The starting design is an antibody Fv set against an Lcl C-terminal domain-containing protein from Xanthomonadales. All structures and binding effects described here come from computational prediction, and none from laboratory measurement.

Target: MLTLKIHPEGTVDIGIDSPAAGITVSAPAPLLPPKLEWSATLCDGKSVDYAAAEKACAALGEGWRLPTRMELESILDLTRHNPAIDTVRFPDTKSDWYWTSTPCSWAPSCAWIVSFDRGDAGHNDRYGKACVRAVRVVSAGQ

Starting design: VH: QVQLKESGPGILQPSQTLSLTCSFSGFSLSRVGVLISWIRQPSGKGLEWLAHINWQDSKVYNPSLKSRLKISKDTSNNQVFLKITSVDTADTATYYCVQIPEGYWGQGTSVTVSS VL: DIVLTQSPGSLAVSLGQRATISCRASESLLYDGNNYLHWYQQKPGQPPKLLIYRASNRASGIPDRFSGSGSRTDFTLTINPVEADDVATYYCQQLYEPPYTFGAGTKLEIK

Residues are numbered sequentially along each chain, not by an antibody scheme. Heavy-chain CDR-H2 lies along target residues 124 to 129, where N54, W55 and Q56 all hydrogen-bond to target N124. The light chain covers the target loop from P103 to S109, largely with tyrosines. Between them, heavy-chain P101 rests against target W106 and H123. Each design is made from, and compared with, the best one so far, called the parent.

## Heavy-chain N54Q

With N54Q in place, the binder is predicted to underperform the parent by a wide margin. In the parent, this CDR-H2 asparagine hydrogen-bonds to target N124 and D125. The variant cannot be placed reliably, so its contacts are unknown. Glutamine keeps the amide but adds a carbon, which suggests that reach matters here.

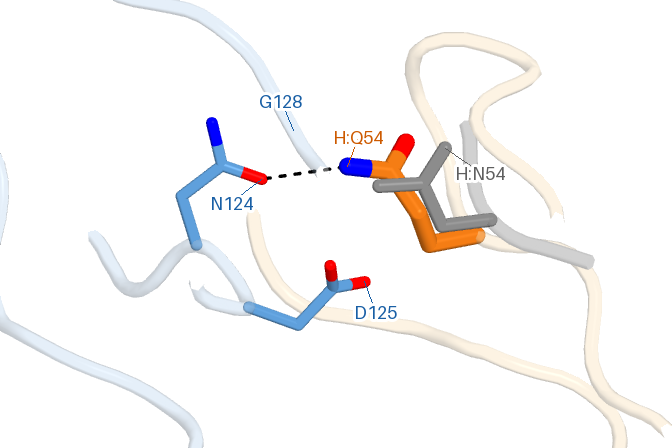
Heavy-chain N54Q near target N124, D125 and G128, with the old side chain in gray, the new one in orange and the target in blue. These views use one predicted model apiece and draw its polar contacts as dashes; some don't hold up in repeat predictions, and the text doesn't count them.

## Heavy-chain Q56K and light-chain Y36W

The Q56K/Y36W variant is expected to engage the target far less strongly than the parent. Heavy-chain Q56 normally hydrogen-bonds to target N124 and the K129 backbone. Light-chain Y36, in CDR-L1, bonds to the target C104 backbone and lies against W106, A107 and P108. Lysine would bring a positive charge near K129, and tryptophan is bulkier and lacks the hydroxyl. No dependable pose emerges, and either change could be responsible.

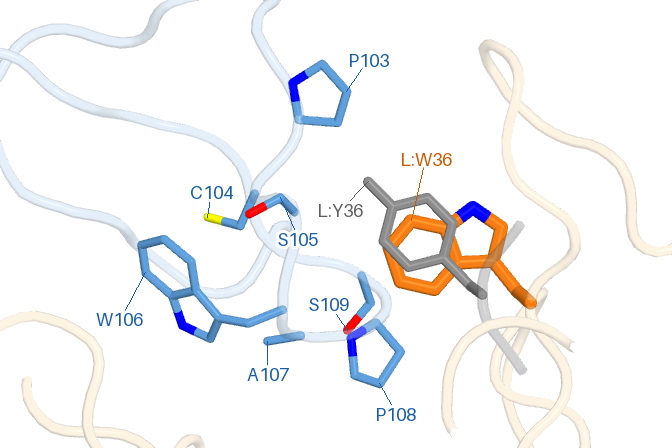
Light-chain Y36W beside the target loop from P103 to S109.

## Heavy-chain V32P/S58N

With V32P/S58N, the modelled hold on the target loosens greatly. Proline at position 32 in CDR-H1 still touches target W97, as valine does. Asparagine at position 58 in CDR-H2 gives up the serine's hydrogen bond to the target Y127 backbone and only grazes the surface. Heavy-chain W55 also loses its bond to target N124 while meeting I113, and heavy-chain P101 leaves target H123. The heavy-chain loops seem to settle differently.

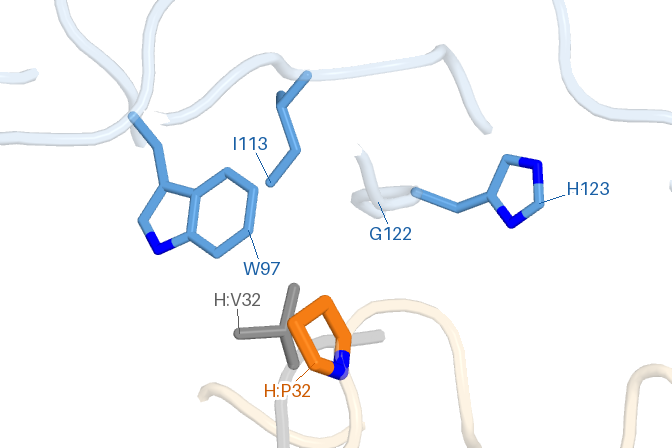
Heavy-chain V32P with target W97, I113, G122 and H123.

## Heavy-chain W55L

With W55L, the binder is predicted to fall far behind the parent. The CDR-H2 tryptophan both leans on target N124 and hydrogen-bonds to it. Leucine is hydrophobic too, but has neither a flat ring nor a side-chain donor. Its position is too uncertain to show which loss matters more.

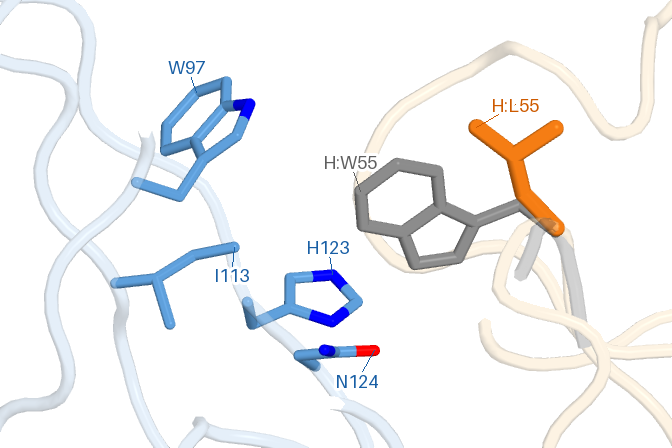
Heavy-chain W55L, laid onto the parent's pose, with target W97, I113, H123 and N124.

## Heavy-chain W55Q

The W55Q variant engages the target much less strongly than the parent in the prediction. Glutamine could in principle replace the hydrogen bond to target N124, yet it yields no trustworthy binding arrangement. Together with the leucine result, this suggests that neither polarity nor hydrophobicity alone substitutes for the broad aromatic ring.

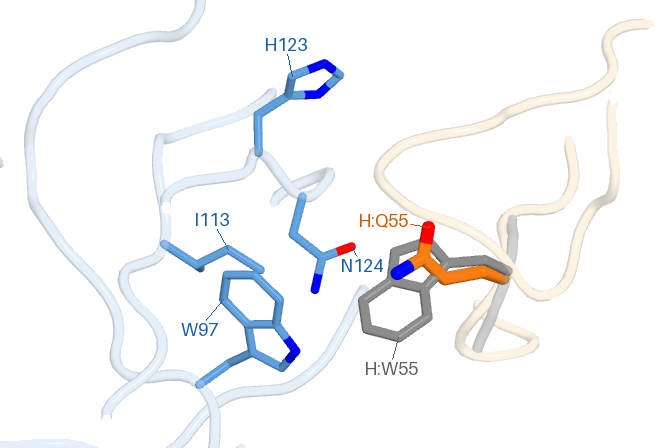
Heavy-chain W55Q, laid onto the parent's pose, with target W97, I113, H123 and N124.

## Heavy-chain S58Y and light-chain P98V

With S58Y/P98V, the predicted hold loosens sharply. Both positions face target Y127: heavy-chain S58 bonds to its backbone, and light-chain P98, in CDR-L3, rests against it. Tyrosine may crowd the serine's site, and valine may relax a loop that proline keeps stiff. The complex is too poorly defined to test either idea.

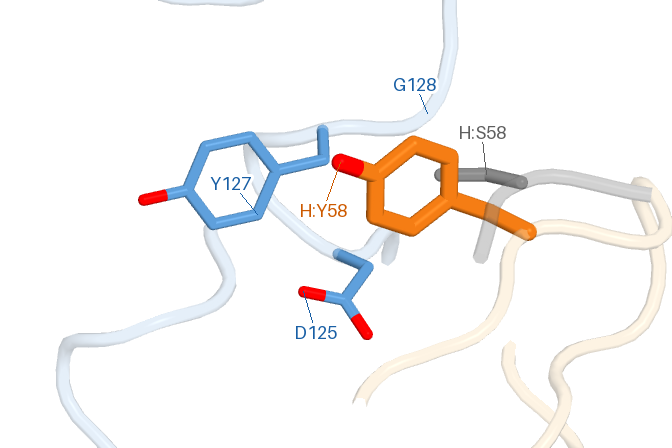
Heavy-chain S58Y near target D125, Y127 and G128.

## Heavy-chain S58N

With S58N alone, the binder is expected to underperform the parent. The asparagine hydrogen-bonds to target D125 and touches Y127 and G128, but the bond to the Y127 backbone is gone. The new contacts apparently do not make up for it. The drop is milder than with V32P/S58N, so the proline probably adds harm in that pair.

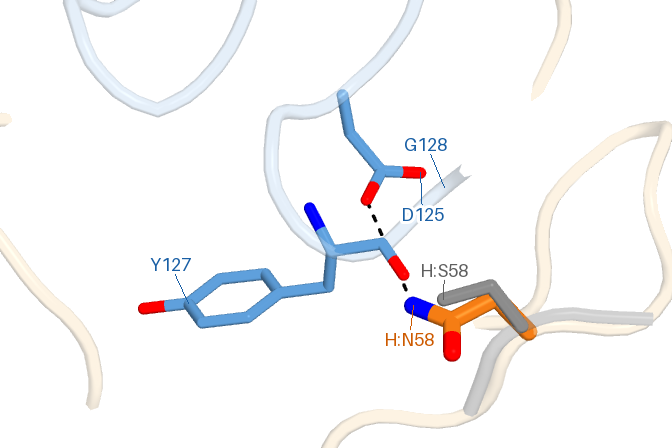
Heavy-chain S58N near target D125, Y127 and G128.

## Heavy-chain N54D

The N54D variant is computed to engage the target far more weakly than the parent. Aspartate has nearly the shape of asparagine, but removes the side-chain donor and would put a negative charge beside target D125. Repulsion is plausible, though there is no reliable pose to confirm it. With N54Q, this points to a need for both short reach and a neutral amide.

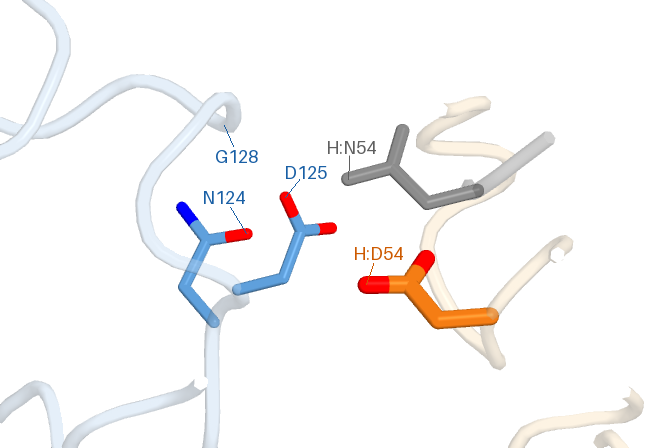
Heavy-chain N54D near target N124, D125 and G128.

## Light-chain L95F

With L95F, the modelled hold loosens. The CDR-L3 leucine only brushes target residues W106 to S109. Phenylalanine makes firmer contact with S109, but heavy-chain P101 loses touch with target H123. The larger ring may fill space at the cost of the neighbouring fit.

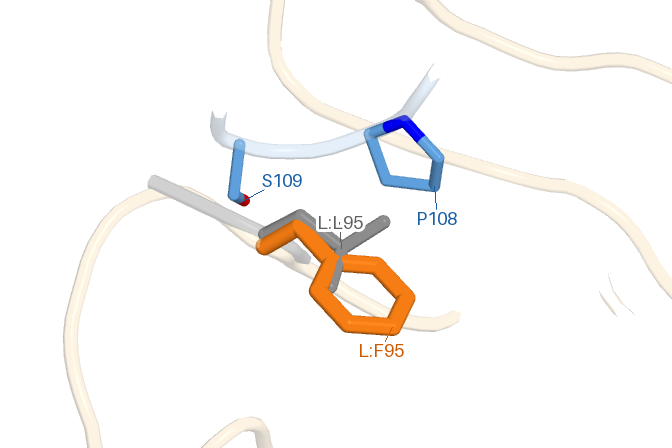
Light-chain L95F near target P108 and S109, with the parent laid onto the new pose.

## Heavy-chain S58G

With S58G in place, the binder is predicted to do worse than the parent. Glycine makes no lasting contact with the target, so the bond to the Y127 backbone disappears, and heavy-chain N54 also loses its bond to target N124. Since both larger and smaller replacements fare worse, serine seems to have the right reach and may help steady CDR-H2.

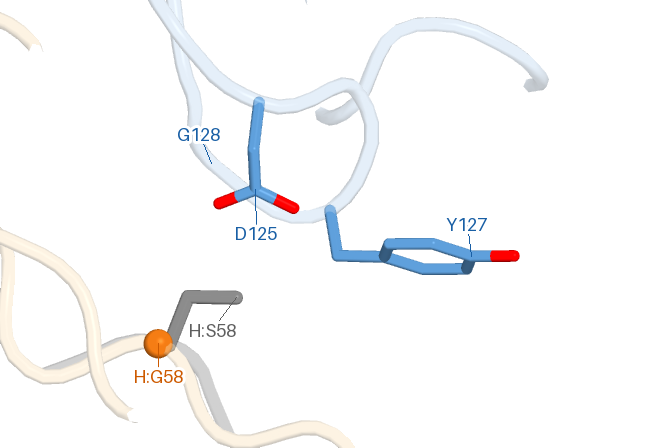
Heavy-chain S58G near target D125, Y127 and G128.

## Heavy-chain G33Y and light-chain Y36A

The G33Y/Y36A variant is expected to engage the target much more weakly than the parent. Heavy-chain G33, in CDR-H1, just skims target H123, and there may be no room for a ring. Alanine at light-chain 36 removes both the ring that covers target W106 to P108 and the hydroxyl that reaches C104. The prediction settles on no clear pose, and the two effects cannot be separated.

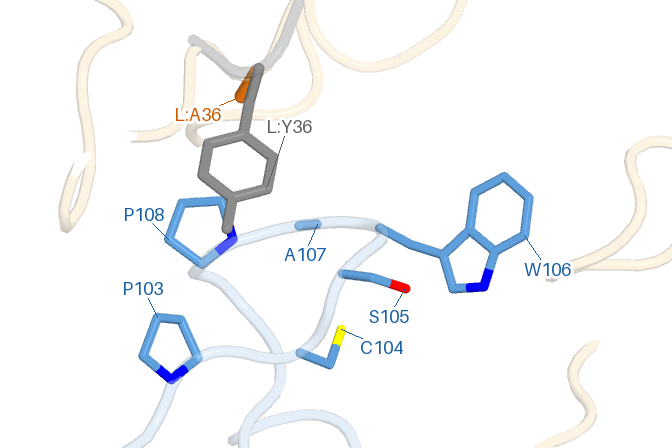
Light-chain Y36A, laid onto the parent's pose, beside target P103 to P108.

## Heavy-chain P101K

With P101K, the predicted hold tightens. The CDR-H3 proline makes only packing contacts with target W106 and H123. Lysine stays against W106, which suits its long hydrocarbon stem, and adds a hydrogen bond to H123. That bond, or greater freedom in the loop, may explain the gain. This design becomes the parent.

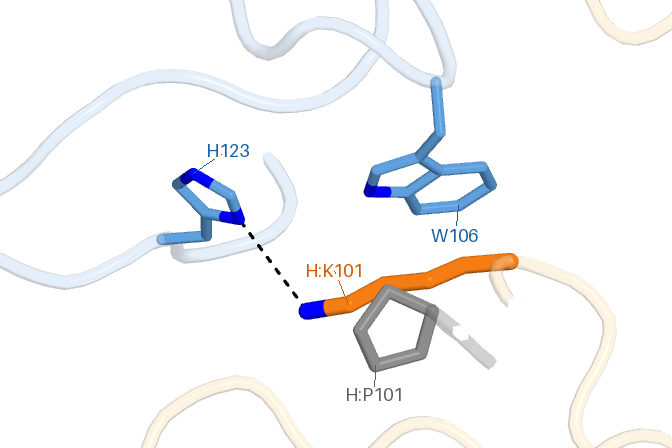
Heavy-chain P101K with target W106 and H123.

## Heavy-chain W55F and light-chain Y31F

With W55F/Y31F, the binder is predicted to underperform the new parent. Both rings keep their packing, heavy-chain F55 against target N124 and light-chain F31, in CDR-L1, against P103 and P108. Their hydrogen bonds, to N124 and R126 respectively, are lost. Heavy-chain V32 gains contact with target G122, while heavy-chain N54 packs less against D125 and light-chain D32 leaves P103. The polar groups probably matter, though their separate contributions are unknown.

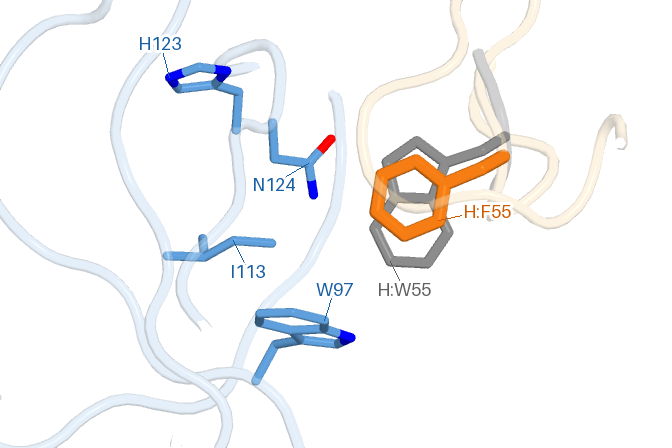
Heavy-chain W55F with target W97, I113, H123 and N124.

## Heavy-chain I100Y and light-chain L95S

The I100Y/L95S variant is computed to engage the target far more strongly than the parent. Tyrosine at heavy-chain 100, in CDR-H3, lies against target W106 as isoleucine does, but offers an aromatic face. Serine at light-chain 95 turns a glancing contact into a hydrogen bond with the W106 backbone. Heavy-chain L35 also comes to rest against target D125. Given the L95F result, a small polar residue may suit position 95 better than bulk, but neither change is tested alone. Both are carried forward with P101K.

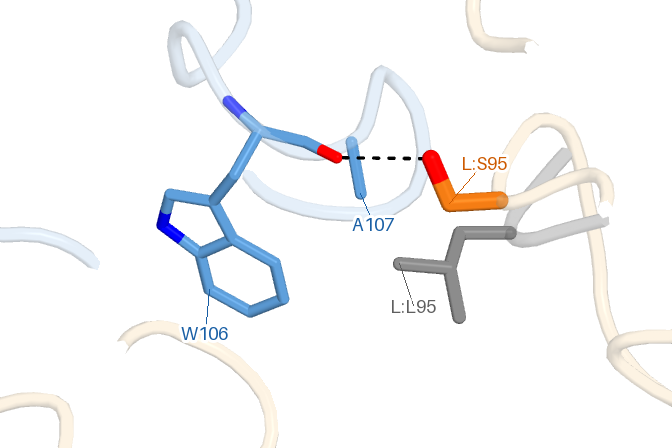
Light-chain L95S with target W106 and A107.

## Light-chain Y100F

With Y100F in the light chain, the modelled hold loosens. Removing this CDR-L3 hydroxyl ends the hydrogen bond to target S109, and the ring meets W106 instead. Light-chain S95 gains packing with W106, and heavy-chain H52 bonds to target D125. However, heavy-chain L35 loses its contact with D125, N54 its bond to D125, and K101 its contact with W106. The hydroxyl appears to help keep the wider interface aligned.

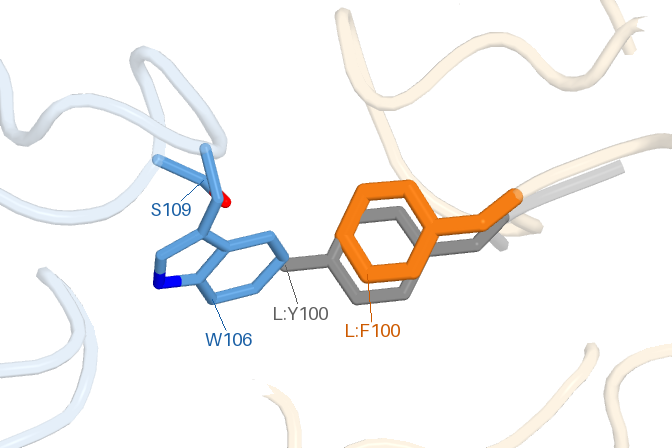
Light-chain Y100F with target W106 and S109.

## What the target wants

The best design carries heavy-chain I100Y/P101K and light-chain L95S. It is predicted to bind far better than the starting design, with a confidently modelled interface.

Final design: VH: QVQLKESGPGILQPSQTLSLTCSFSGFSLSRVGVLISWIRQPSGKGLEWLAHINWQDSKVYNPSLKSRLKISKDTSNNQVFLKITSVDTADTATYYCVQYKEGYWGQGTSVTVSS VL: DIVLTQSPGSLAVSLGQRATISCRASESLLYDGNNYLHWYQQKPGQPPKLLIYRASNRASGIPDRFSGSGSRTDFTLTINPVEADDVATYYCQQSYEPPYTFGAGTKLEIK

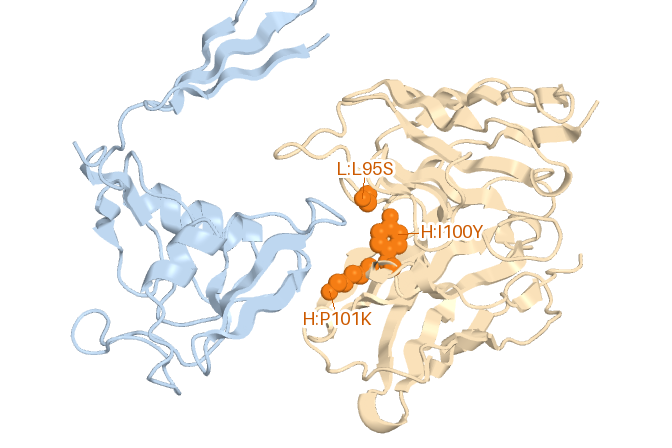
The final complex, with the target in pale blue, the binder in pale orange and the side chains that differ from the start as orange spheres.

Along target N124 to K129, the predictions favor the original heavy-chain CDR-H2: a short neutral amide at 54, an aromatic ring with a donor at 55, and a small hydroxyl at 58. Q56 belongs to the same network, although it is only changed in a pair.

Around target W106, they favor lysine at heavy-chain 101, and an aromatic residue at heavy-chain 100 together with a small polar one at light-chain 95. In the final model K101 still lies against W106 but no longer bonds to target H123, which instead shares a backbone hydrogen bond with heavy-chain G33.

Across the rest of that loop, they favor light-chain tyrosines at 31, 36 and 100, whose hydroxyls reach target R126, the C104 backbone and S109. Only position 100 is tested alone.

The predictions argue against extra length or negative charge at heavy-chain 54, a non-aromatic residue at heavy-chain 55, resizing heavy-chain 58, added bulk at light-chain 95, and stripping hydrogen-bonding groups from the interface rings.